Designing an antibody Fv against an OB-fold protein

An arginine in one of the target's loops stood out at this site, because both chains of the starting antibody met it. The target was a nucleic acid binding OB-fold protein of the tRNA/helicase type, from a mine drainage metagenome. Every structure and outcome here came from computational prediction, with nothing measured at the bench.

Target sequence: MPASTPPKTFISDLRPSHTVTIEASVVQLDPVREITQRDGTKKKVRSGRLKDETGEVSLVLWGNEVELVVEGDHVRIIHGWVKDYQGQPQISLGWTGKLEKL

Starting Fv: VH: QVQLVQSGAEVKKPGASVKVSCKASGYTFTDYGMNWMRQAPGQGLEWMGWIDPKSGAITYADKFQGRVTFTLDTSISTAYMELSRLRSDDTAVYYCARDYKDEYYYAYAMDIWGQGTLVTVSS VL: DVVMTQSPLSLPVTLGQPASISCRSSQSLDLLDIFSYLHWYLQKPGQSPQLLIYLASIRFSGVPDRFSGSGSGTDFTLKISRVEAEDVGVYYCMQSTNLPDTFGQGTKLEIK

Predicted structure:
């Protein structure tokens, strides 16, 4: 893929099963939690919410990602993955996504 | 192409052991967990356990604990399942299947399955 | 162990008509508020199972869009919008939220 930043998608236009680039404010972060993986090791996870001028979306951060942001940060997520959960979109970084503070 | 190729059918007597091999090709063997299932004739699927080729971590389903052993030979990208003290109700098709890792997550679904190995246990 | 209960166990369907299969679990399959580790497989006659839907609603690569999955918590559904001849086989739901992984009993879909 080209090295340039992909075009921005507004939160109201998110569709599940798509990779997106968004710019948004972190308006909520839940406490860091741990889950137990199949091999018995622990992995950190953190939920939150992102907001732009068109709406809000759930954010999920895994592992080392859980410390990347604080509430109030304005961020760009590049190649974020959108999936459906209970009829609502949810975005995460996945293997290849990046998060930049703006 | 990604595939799992299992060893051929076996006929065993009660009390014996069987060792089924599952050779992986087309992907990095140590990046994906390996599951073992069985399916008795005309019956549904039953999960037997899981092994992580990277760490060697193993989980056996309680039903098989003490009778089943998972081993690996990472140099030839092969997983093995050995079931001991065989009984007639161990007659089944045995499958290996790898954990699915989509672009973003481990799903803990199974995307690639071996062709199955029929093990028949009869006196 | 988590018990997975499928309904119906036998599903005769007219070609071109919709089909729906229910899967219920004895406990929630949700990982927090993030995923439901519920997956659907099809085992065609004489074949190994093949993955159709993972994480409740995500279609596996190459699976036709007439297949869709939905649900959360303990109640999940697989739908086929228009049944085709190649859809014949036994459908299994499987949970992987709580070890051991467990399968439903299977739903045999056949053309009537």
């Amino acid at each position: 893929m080209p090295a340039s930043t992909p075009p921005k998608t507004f939160i109201s236009d998110l569709r599940p099963s798509h990779t997106v680039t968004i710019e948004a404010s972190v308006v909520q972060l839940d406490p860091v939690r741990e889950i137990t993986q199949r091999d018995g090791t622990k992995k950190k996870v953190r939920s939150g919410r992102l907001k732009d001028e068109t709406g809000e979306v759930s954010l999920v951060l895994w592992g080392n990602e859980v410390e990347l942001v604080v509430e109030g940060d304005h961020v760009r997520i590049i190649h974020g993955w959108v999936k459906d959960y209970q009829g609502q979109p949810q975005i995460s970084l996945g293997w290849t996504g990046k998060l930049e503070k703006l | 192409q990604v595939q799992l190729v299992q060893s051929g059918a076996e006929v065993k007597k009660p009390g014996a052991s069987v060792k089924v091999s599952c050779k992986a090709s087309g992907y990095t063997f140590t990046d994906y967990g390996m599951n073992w299932m069985r399916q008795a004739p005309g019956q549904g699927l039953e999960w037997m356990g899981w092994i992580d080729p990277k760490s060697g971590a193993i989980t056996y389903a309680d039903k098989f604990q003490g009778r089943v052993t998972f081993t690996l030979d990472t140099s030839i990208s092969t997983a093995y399942m050995e079931l001991s003290r065989l009984r007639s109700d161990d007659t089944a098709v045995y499958y290996c299947a790898r954990d699915y890792k989509d672009e973003y997550y481990y799903a803990y679904a199974m995307d690639i399955w071996g062709q199955g190995t029929l093990v028949t246990v009869s006196s | 162990d988590v018990v997975m209960t499928q309904s119906p166990l036998s599903l005769p369907v007219t070609l071109g008509q919709p089909a729906s299969i229910s899967c219920r679990s004895s406990q929630s399959l949700d990982l927090l508020d993030i995923f439901s580790y519920l997956h659907w497989y099809l085992q065609k006659p004489g074949q190994s199972p093949q993955l159709l839907i993972y994480l409740a609603s995500i279609r596996f690569s190459g699976v036709p869009d007439r297949f869709s999955g939905s649900g959360s918590g303990t109640d999940f559904t697989l739908k086929i919008s228009r049944v085709e001849a190649e859809d014949v086989g036994v459908y299994y739901c499987m949970q992987s939220t709580n070890l051991p992984d467990t399968f439903g009993q299977g739903t045999k879909l056949e053309i009537k």

HC and LC mark the binder's heavy and light chains, each numbered sequentially, and unmarked residues are the target's. At the start, target Arg38 lay against HC Trp50 and HC Tyr108 and formed a salt bridge with LC Asp101. CDR-H3 gathered around target Trp95, while CDR-L1 covered strand residues including Ile35, Val60 and Trp62. Each variant was compared with the parent sequence, meaning the best design up to that point.

1. HC Ala109Thr was expected to come out about level with the parent sequence and was not kept. The CDR-H3 alanine had no consistent target contact, and threonine only grazed Arg38. New packing elsewhere, HC Tyr108 on Ile35 and LC Leu31 on Val45, brought no clear benefit.

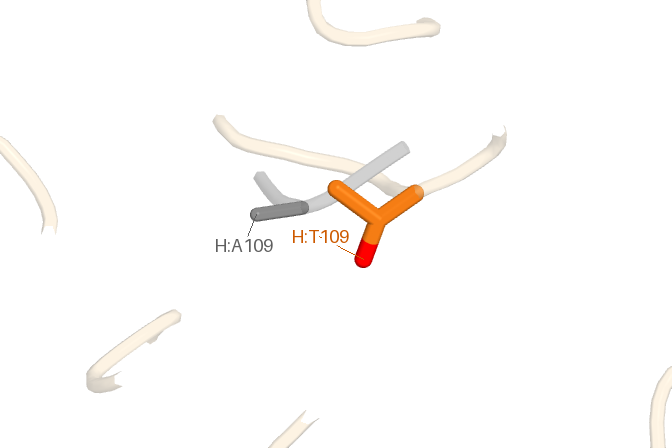
HC Ala109Thr, with the old side chain gray and the new one orange; target residues, blue in close-ups, were too distant to draw here. Dashes in these pictures mark polar contacts in a single prediction; the text goes by what most predictions agree on, which may be fewer bonds.

2. Under LC Ile34Gly, the predicted interface became far weaker, and the edit was dropped. This CDR-L1 isoleucine had rested on target Val60 and hydrogen-bonded through its backbone to Lys83. The glycine variant could not be placed reliably on the target, so its contacts were unknown. Removing the side chain probably cost hydrophobic packing and loosened the loop.

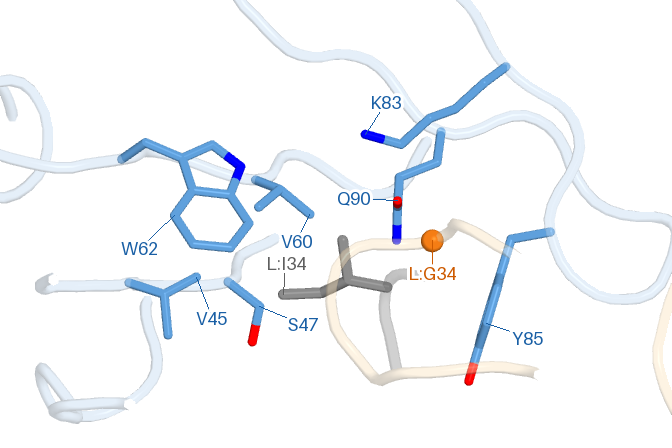
LC Ile34Gly, with target residues including Val60, Trp62 and Lys83.

3. With LC Leu31Ile swapped in, the Fv was predicted to bind much like the parent sequence, which stayed. Both isomers packed against target Ile35, suggesting that this CDR-L1 position tolerated either branching pattern. Added contacts elsewhere, with Trp62, Arg46 and Gln86, made no evident difference.

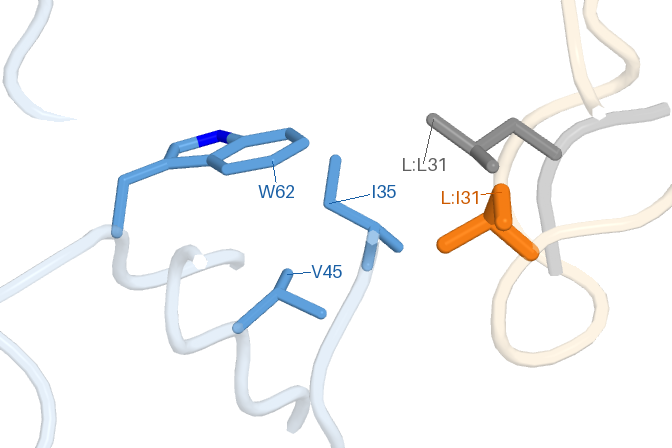
LC Leu31Ile beside target Ile35, Val45 and Trp62.

4. LC Ser96Trp left the computed affinity about as it was and was set aside. In CDR-L3, serine had only brushed target Arg38, whereas tryptophan lay against it. Aromatic rings suit arginine's flat, charged end, but this arginine already had aromatic partners, and another may have added little.

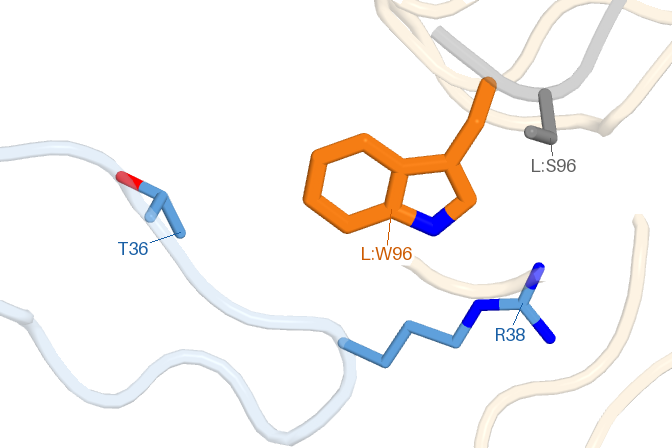
LC Ser96Trp beside target Thr36 and Arg38.

5. HC Asp102Glu was expected to finish roughly even with the parent sequence and was not adopted. The CDR-H3 aspartate had made a backbone hydrogen bond to target Trp95, which the longer glutamate scarcely touched. New packing of HC Tyr105 on Trp62 and LC Leu99 on Arg38 may have offset the loss.

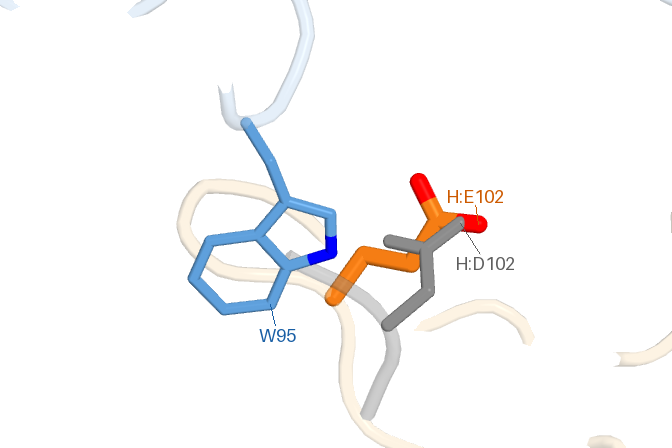
HC Asp102Glu near target Trp95, with the old binder laid onto the new pose.

6. Under HC Ala57His + HC Glu103Ser + LC Ile34Trp, the modelled interface became neither clearly stronger nor weaker, and the parent sequence stood. In CDR-H2, histidine traded a glancing contact with target Asp39 for one with Arg38. In CDR-H3, serine lost glutamate's backbone hydrogen bond to Trp95. The CDR-L1 tryptophan kept the Val60 and Lys83 contacts and also reached Val45 and Ser47. A large hydrophobic group apparently fitted there, although gains and losses could have cancelled.

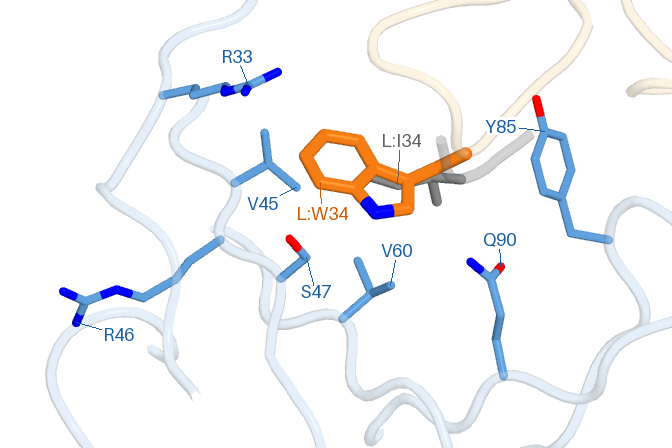
LC Ile34Trp, with target residues including Val45, Ser47 and Val60.

7. With HC Glu103Lys in place, predicted binding ended up close to that of the parent sequence, and the edit was not retained. Glutamate's backbone had bonded to target Trp95; lysine packed against that residue and hydrogen-bonded to the backbone of Gly94 and Trp95. Tolerance of a charge reversal suggested that the negative charge was dispensable here.

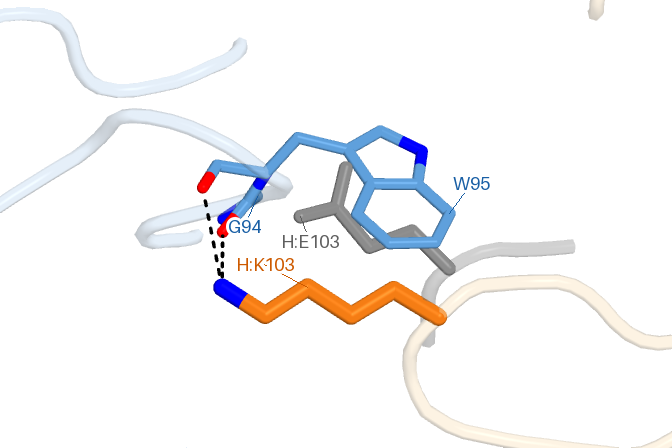
HC Glu103Lys near target Gly94 and Trp95, with the old binder superposed on the new pose.

8. HC Tyr108Asp + LC Asp30Ile + LC Ser96Gly weakened the predicted affinity and was discarded. The CDR-H3 aspartate replaced ring packing on target Arg38 with a backbone hydrogen bond, without forming a salt bridge. Isoleucine lost the CDR-L1 hydrogen bond to Tyr85, and glycine gave up serine's faint touch on Arg38. LC Ile34 also left Val60. New HC contacts with Arg38, Ile35 and Trp62 evidently did not compensate, and no single edit could be blamed.

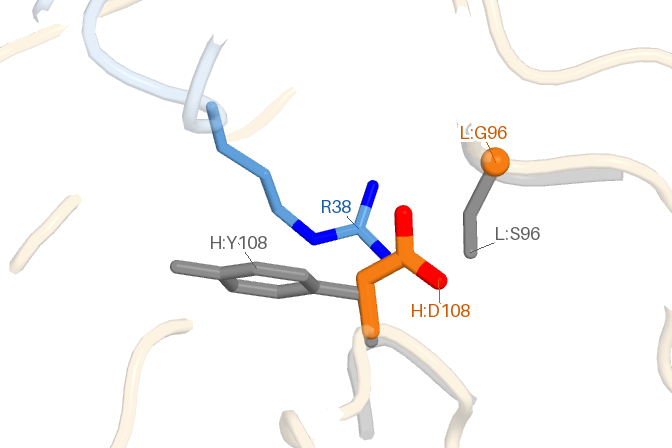
HC Tyr108Asp + LC Ser96Gly around target Arg38, with the old binder laid onto the new pose.

9. HC Tyr105Val was expected to come out on a par with the parent sequence and was not carried forward. The CDR-H3 tyrosine had packed against target Ser92 and hydrogen-bonded to it. Valine, lacking a hydroxyl, settled on Trp62 instead, while HC Glu103 engaged Trp95 more fully. The Ser92 contact thus seemed replaceable.

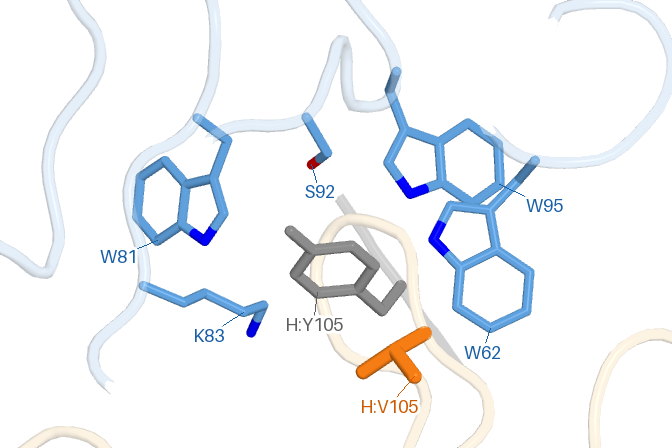
HC Tyr105Val, with target residues including Trp62, Ser92 and Trp95.

10. Under HC Tyr104Trp, the computed interface stayed about as strong, so the parent sequence remained. This CDR-H3 tyrosine had lain against target Trp81 and Gly94, and tryptophan covered Trp81, Lys83 and Ser92. The larger ring apparently exchanged one set of packing partners for another of similar value.

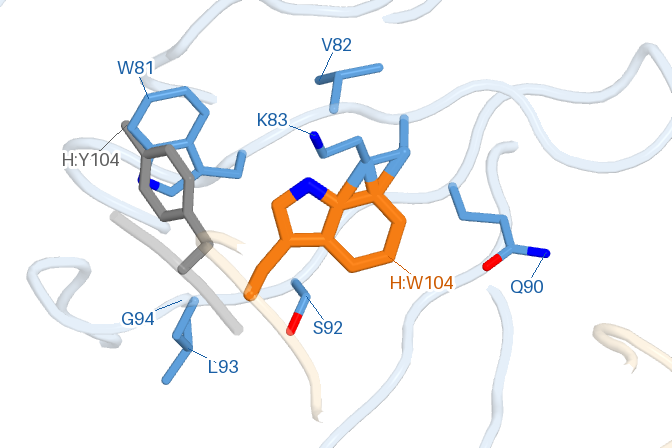
HC Tyr104Trp, with target residues including Trp81, Lys83, Ser92 and Gly94.

11. With LC Leu31Val + LC Tyr37Phe + LC Ala56Val swapped in, the Fv was predicted to bind more strongly and became the parent sequence. In CDR-L1, valine kept leucine's packing on target Ile35 and added a backbone hydrogen bond to Arg33. The other two positions had lacked stable contacts; now phenylalanine met Ile35, and the CDR-L2 valine met Tyr85 and Gln86. HC Tyr108 also reached Ile35, and LC Leu32 reached Arg46 and Ser47. Broader nonpolar packing plausibly helped, but no edit was tried alone.

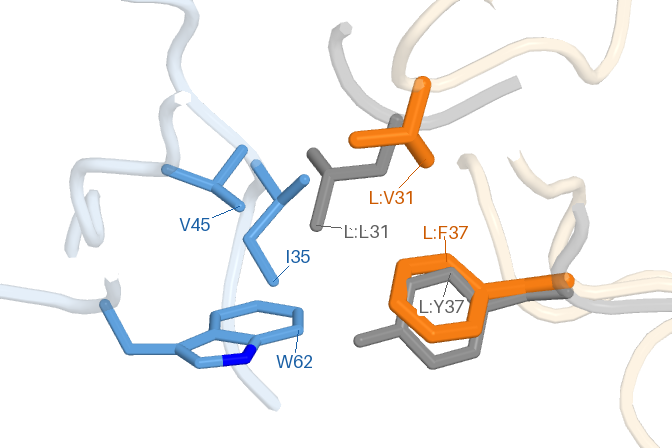
LC Leu31Val + LC Tyr37Phe near target Ile35, Val45 and Trp62, with the old binder superposed on the new pose.

12. LC Asp33Pro improved the predicted affinity and was carried forward. In the starting design, this CDR-L1 aspartate had paired with target Arg33 while sitting near the like-charged Asp30, but in the current parent sequence it had no lasting contact. Proline packed against Arg33, and LC Leu32 and LC Phe35 gained Val60. In exchange, HC Tyr108 and LC Val31 left Ile35, and LC Leu32 left Arg33. Proline restricts the backbone and may have held the loop in a shape better suited to the target's strands.

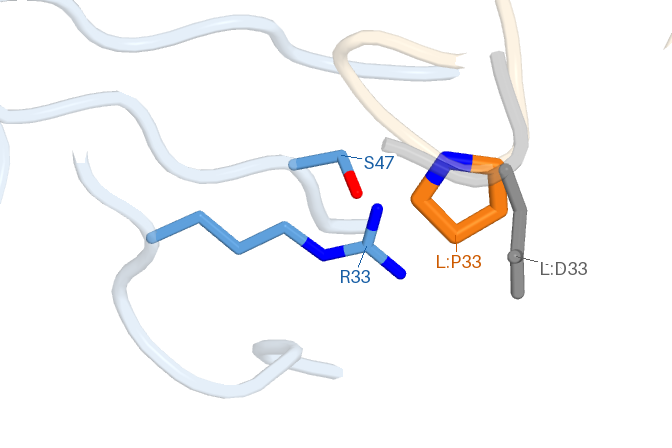
LC Asp33Pro beside target Arg33 and Ser47.

13. HC Tyr104Asp was expected to come out ahead of the parent sequence, and the variant replaced it. By then the tyrosine packed only on target Gly94, whereas aspartate formed a salt bridge with Lys83. Its neighbors HC Asp102 and HC Glu103 gained backbone hydrogen bonds to Trp95, and HC Tyr108 returned to Ile35. Tryptophan had reached Lys83 without benefit, albeit in an earlier background, so complementary charge probably mattered more than bulk.

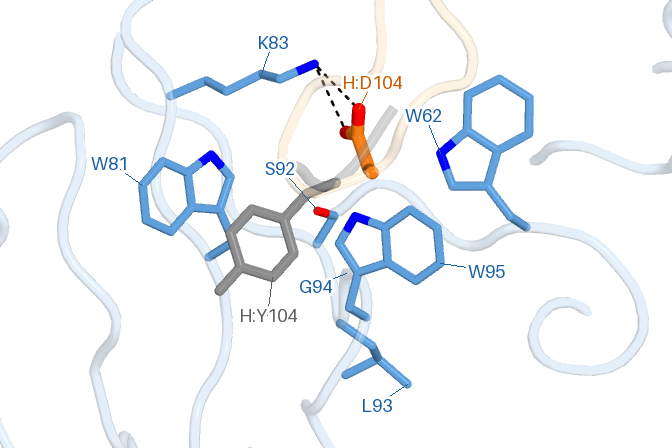
HC Tyr104Asp, with target residues including Lys83, Gly94 and Trp95.

14. Under LC Ile58Asp, the modelled interface became weaker, and the edit was rejected. The CDR-L2 isoleucine had leaned on target Lys83, but aspartate only skimmed Lys83 and Asp84 and made no salt bridge. Lysine has a long nonpolar stem, so the edit probably sacrificed useful packing while bringing two acids close together.

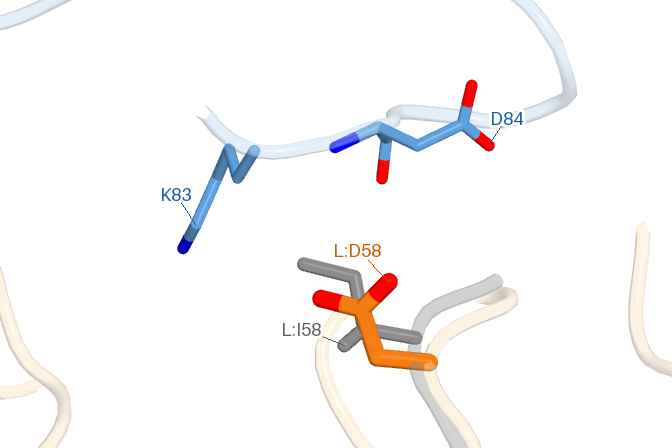
LC Ile58Asp beside target Lys83 and Asp84.

15. With HC Thr59Arg + HC Glu103Asp + LC Ser96Ala swapped in, the Fv ended up a weaker predicted binder, and the parent sequence stayed. The CDR-H2 arginine kept threonine's hydrogen bond to the target Arg38 backbone, and alanine, like serine, hardly met Arg38. The shorter CDR-H3 acid retained Trp81 packing and some bonding to Trp95 but lost the backbone-to-backbone link. Despite new LC contacts with Arg33 and Arg38, HC Tyr108 and LC Val31 left Ile35, and HC Tyr108 lost its hydrogen bond to Arg38. These losses may explain the decline, though they could not be assigned to one edit.

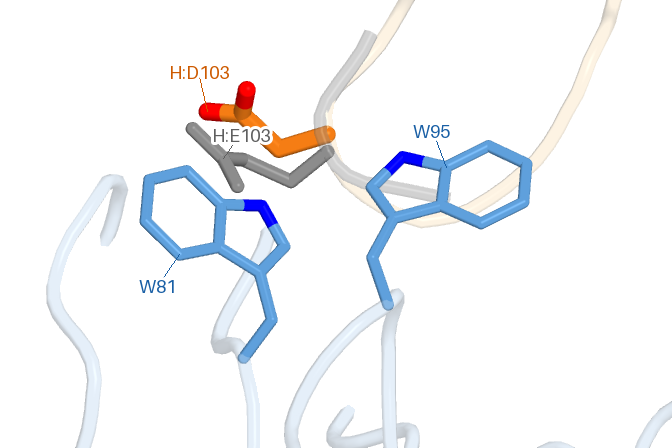
HC Glu103Asp beside target Trp81 and Trp95.

The best design overall was variant 13, carrying HC Tyr104Asp + LC Leu31Val + LC Asp33Pro + LC Tyr37Phe + LC Ala56Val. It was predicted to bind far better than the starting Fv, and its interface was modelled with confidence.

Final Fv: VH: QVQLVQSGAEVKKPGASVKVSCKASGYTFTDYGMNWMRQAPGQGLEWMGWIDPKSGAITYADKFQGRVTFTLDTSISTAYMELSRLRSDDTAVYYCARDYKDEDYYAYAMDIWGQGTLVTVSS VL: DVVMTQSPLSLPVTLGQPASISCRSSQSLDVLPIFSFLHWYLQKPGQSPQLLIYLVSIRFSGVPDRFSGSGSGTDFTLKISRVEAEDVGVYYCMQSTNLPDTFGQGTKLEIK

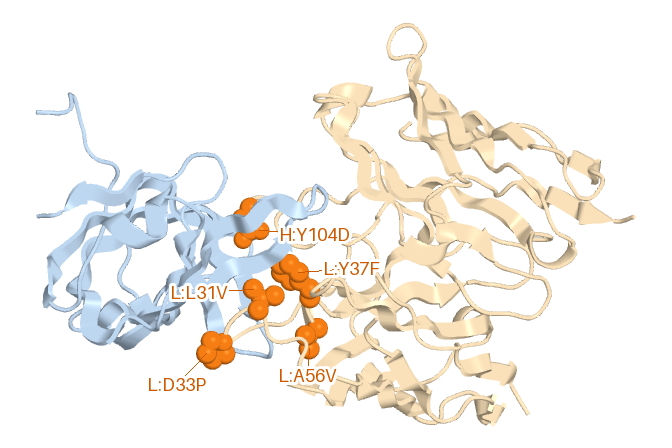
The whole final complex, with the target pale blue, the binder pale orange and side chains that differ from the start as orange spheres.

The predictions favored a largely nonpolar CDR-L1 across the target's strands: LC Val31 and LC Phe37 on Ile35, LC Pro33 on Arg33, LC Leu32 and LC Phe35 on Val60, and LC Ile34 on Ser47 and Gln90. From CDR-L2, LC Val56 extended that packing to Tyr85 and Gln86. Target Arg38 and Lys83 each took both packing and opposite charge. Arg38 had the rings of HC Trp50 and HC Tyr108 plus the acids HC Asp99 and LC Asp101, while Lys83 had LC Ile58 plus HC Asp102 and HC Asp104. Target Trp95 was held by CDR-H3 packing and backbone hydrogen bonds, with some freedom in side chain choice.

The predictions disfavored glycine at LC position 34 and aspartate at LC position 58. Less certainly, they disfavored combinations that removed the HC Tyr108 ring or disturbed its contacts. Simply enlarging a side chain to tryptophan brought no clear predicted gain.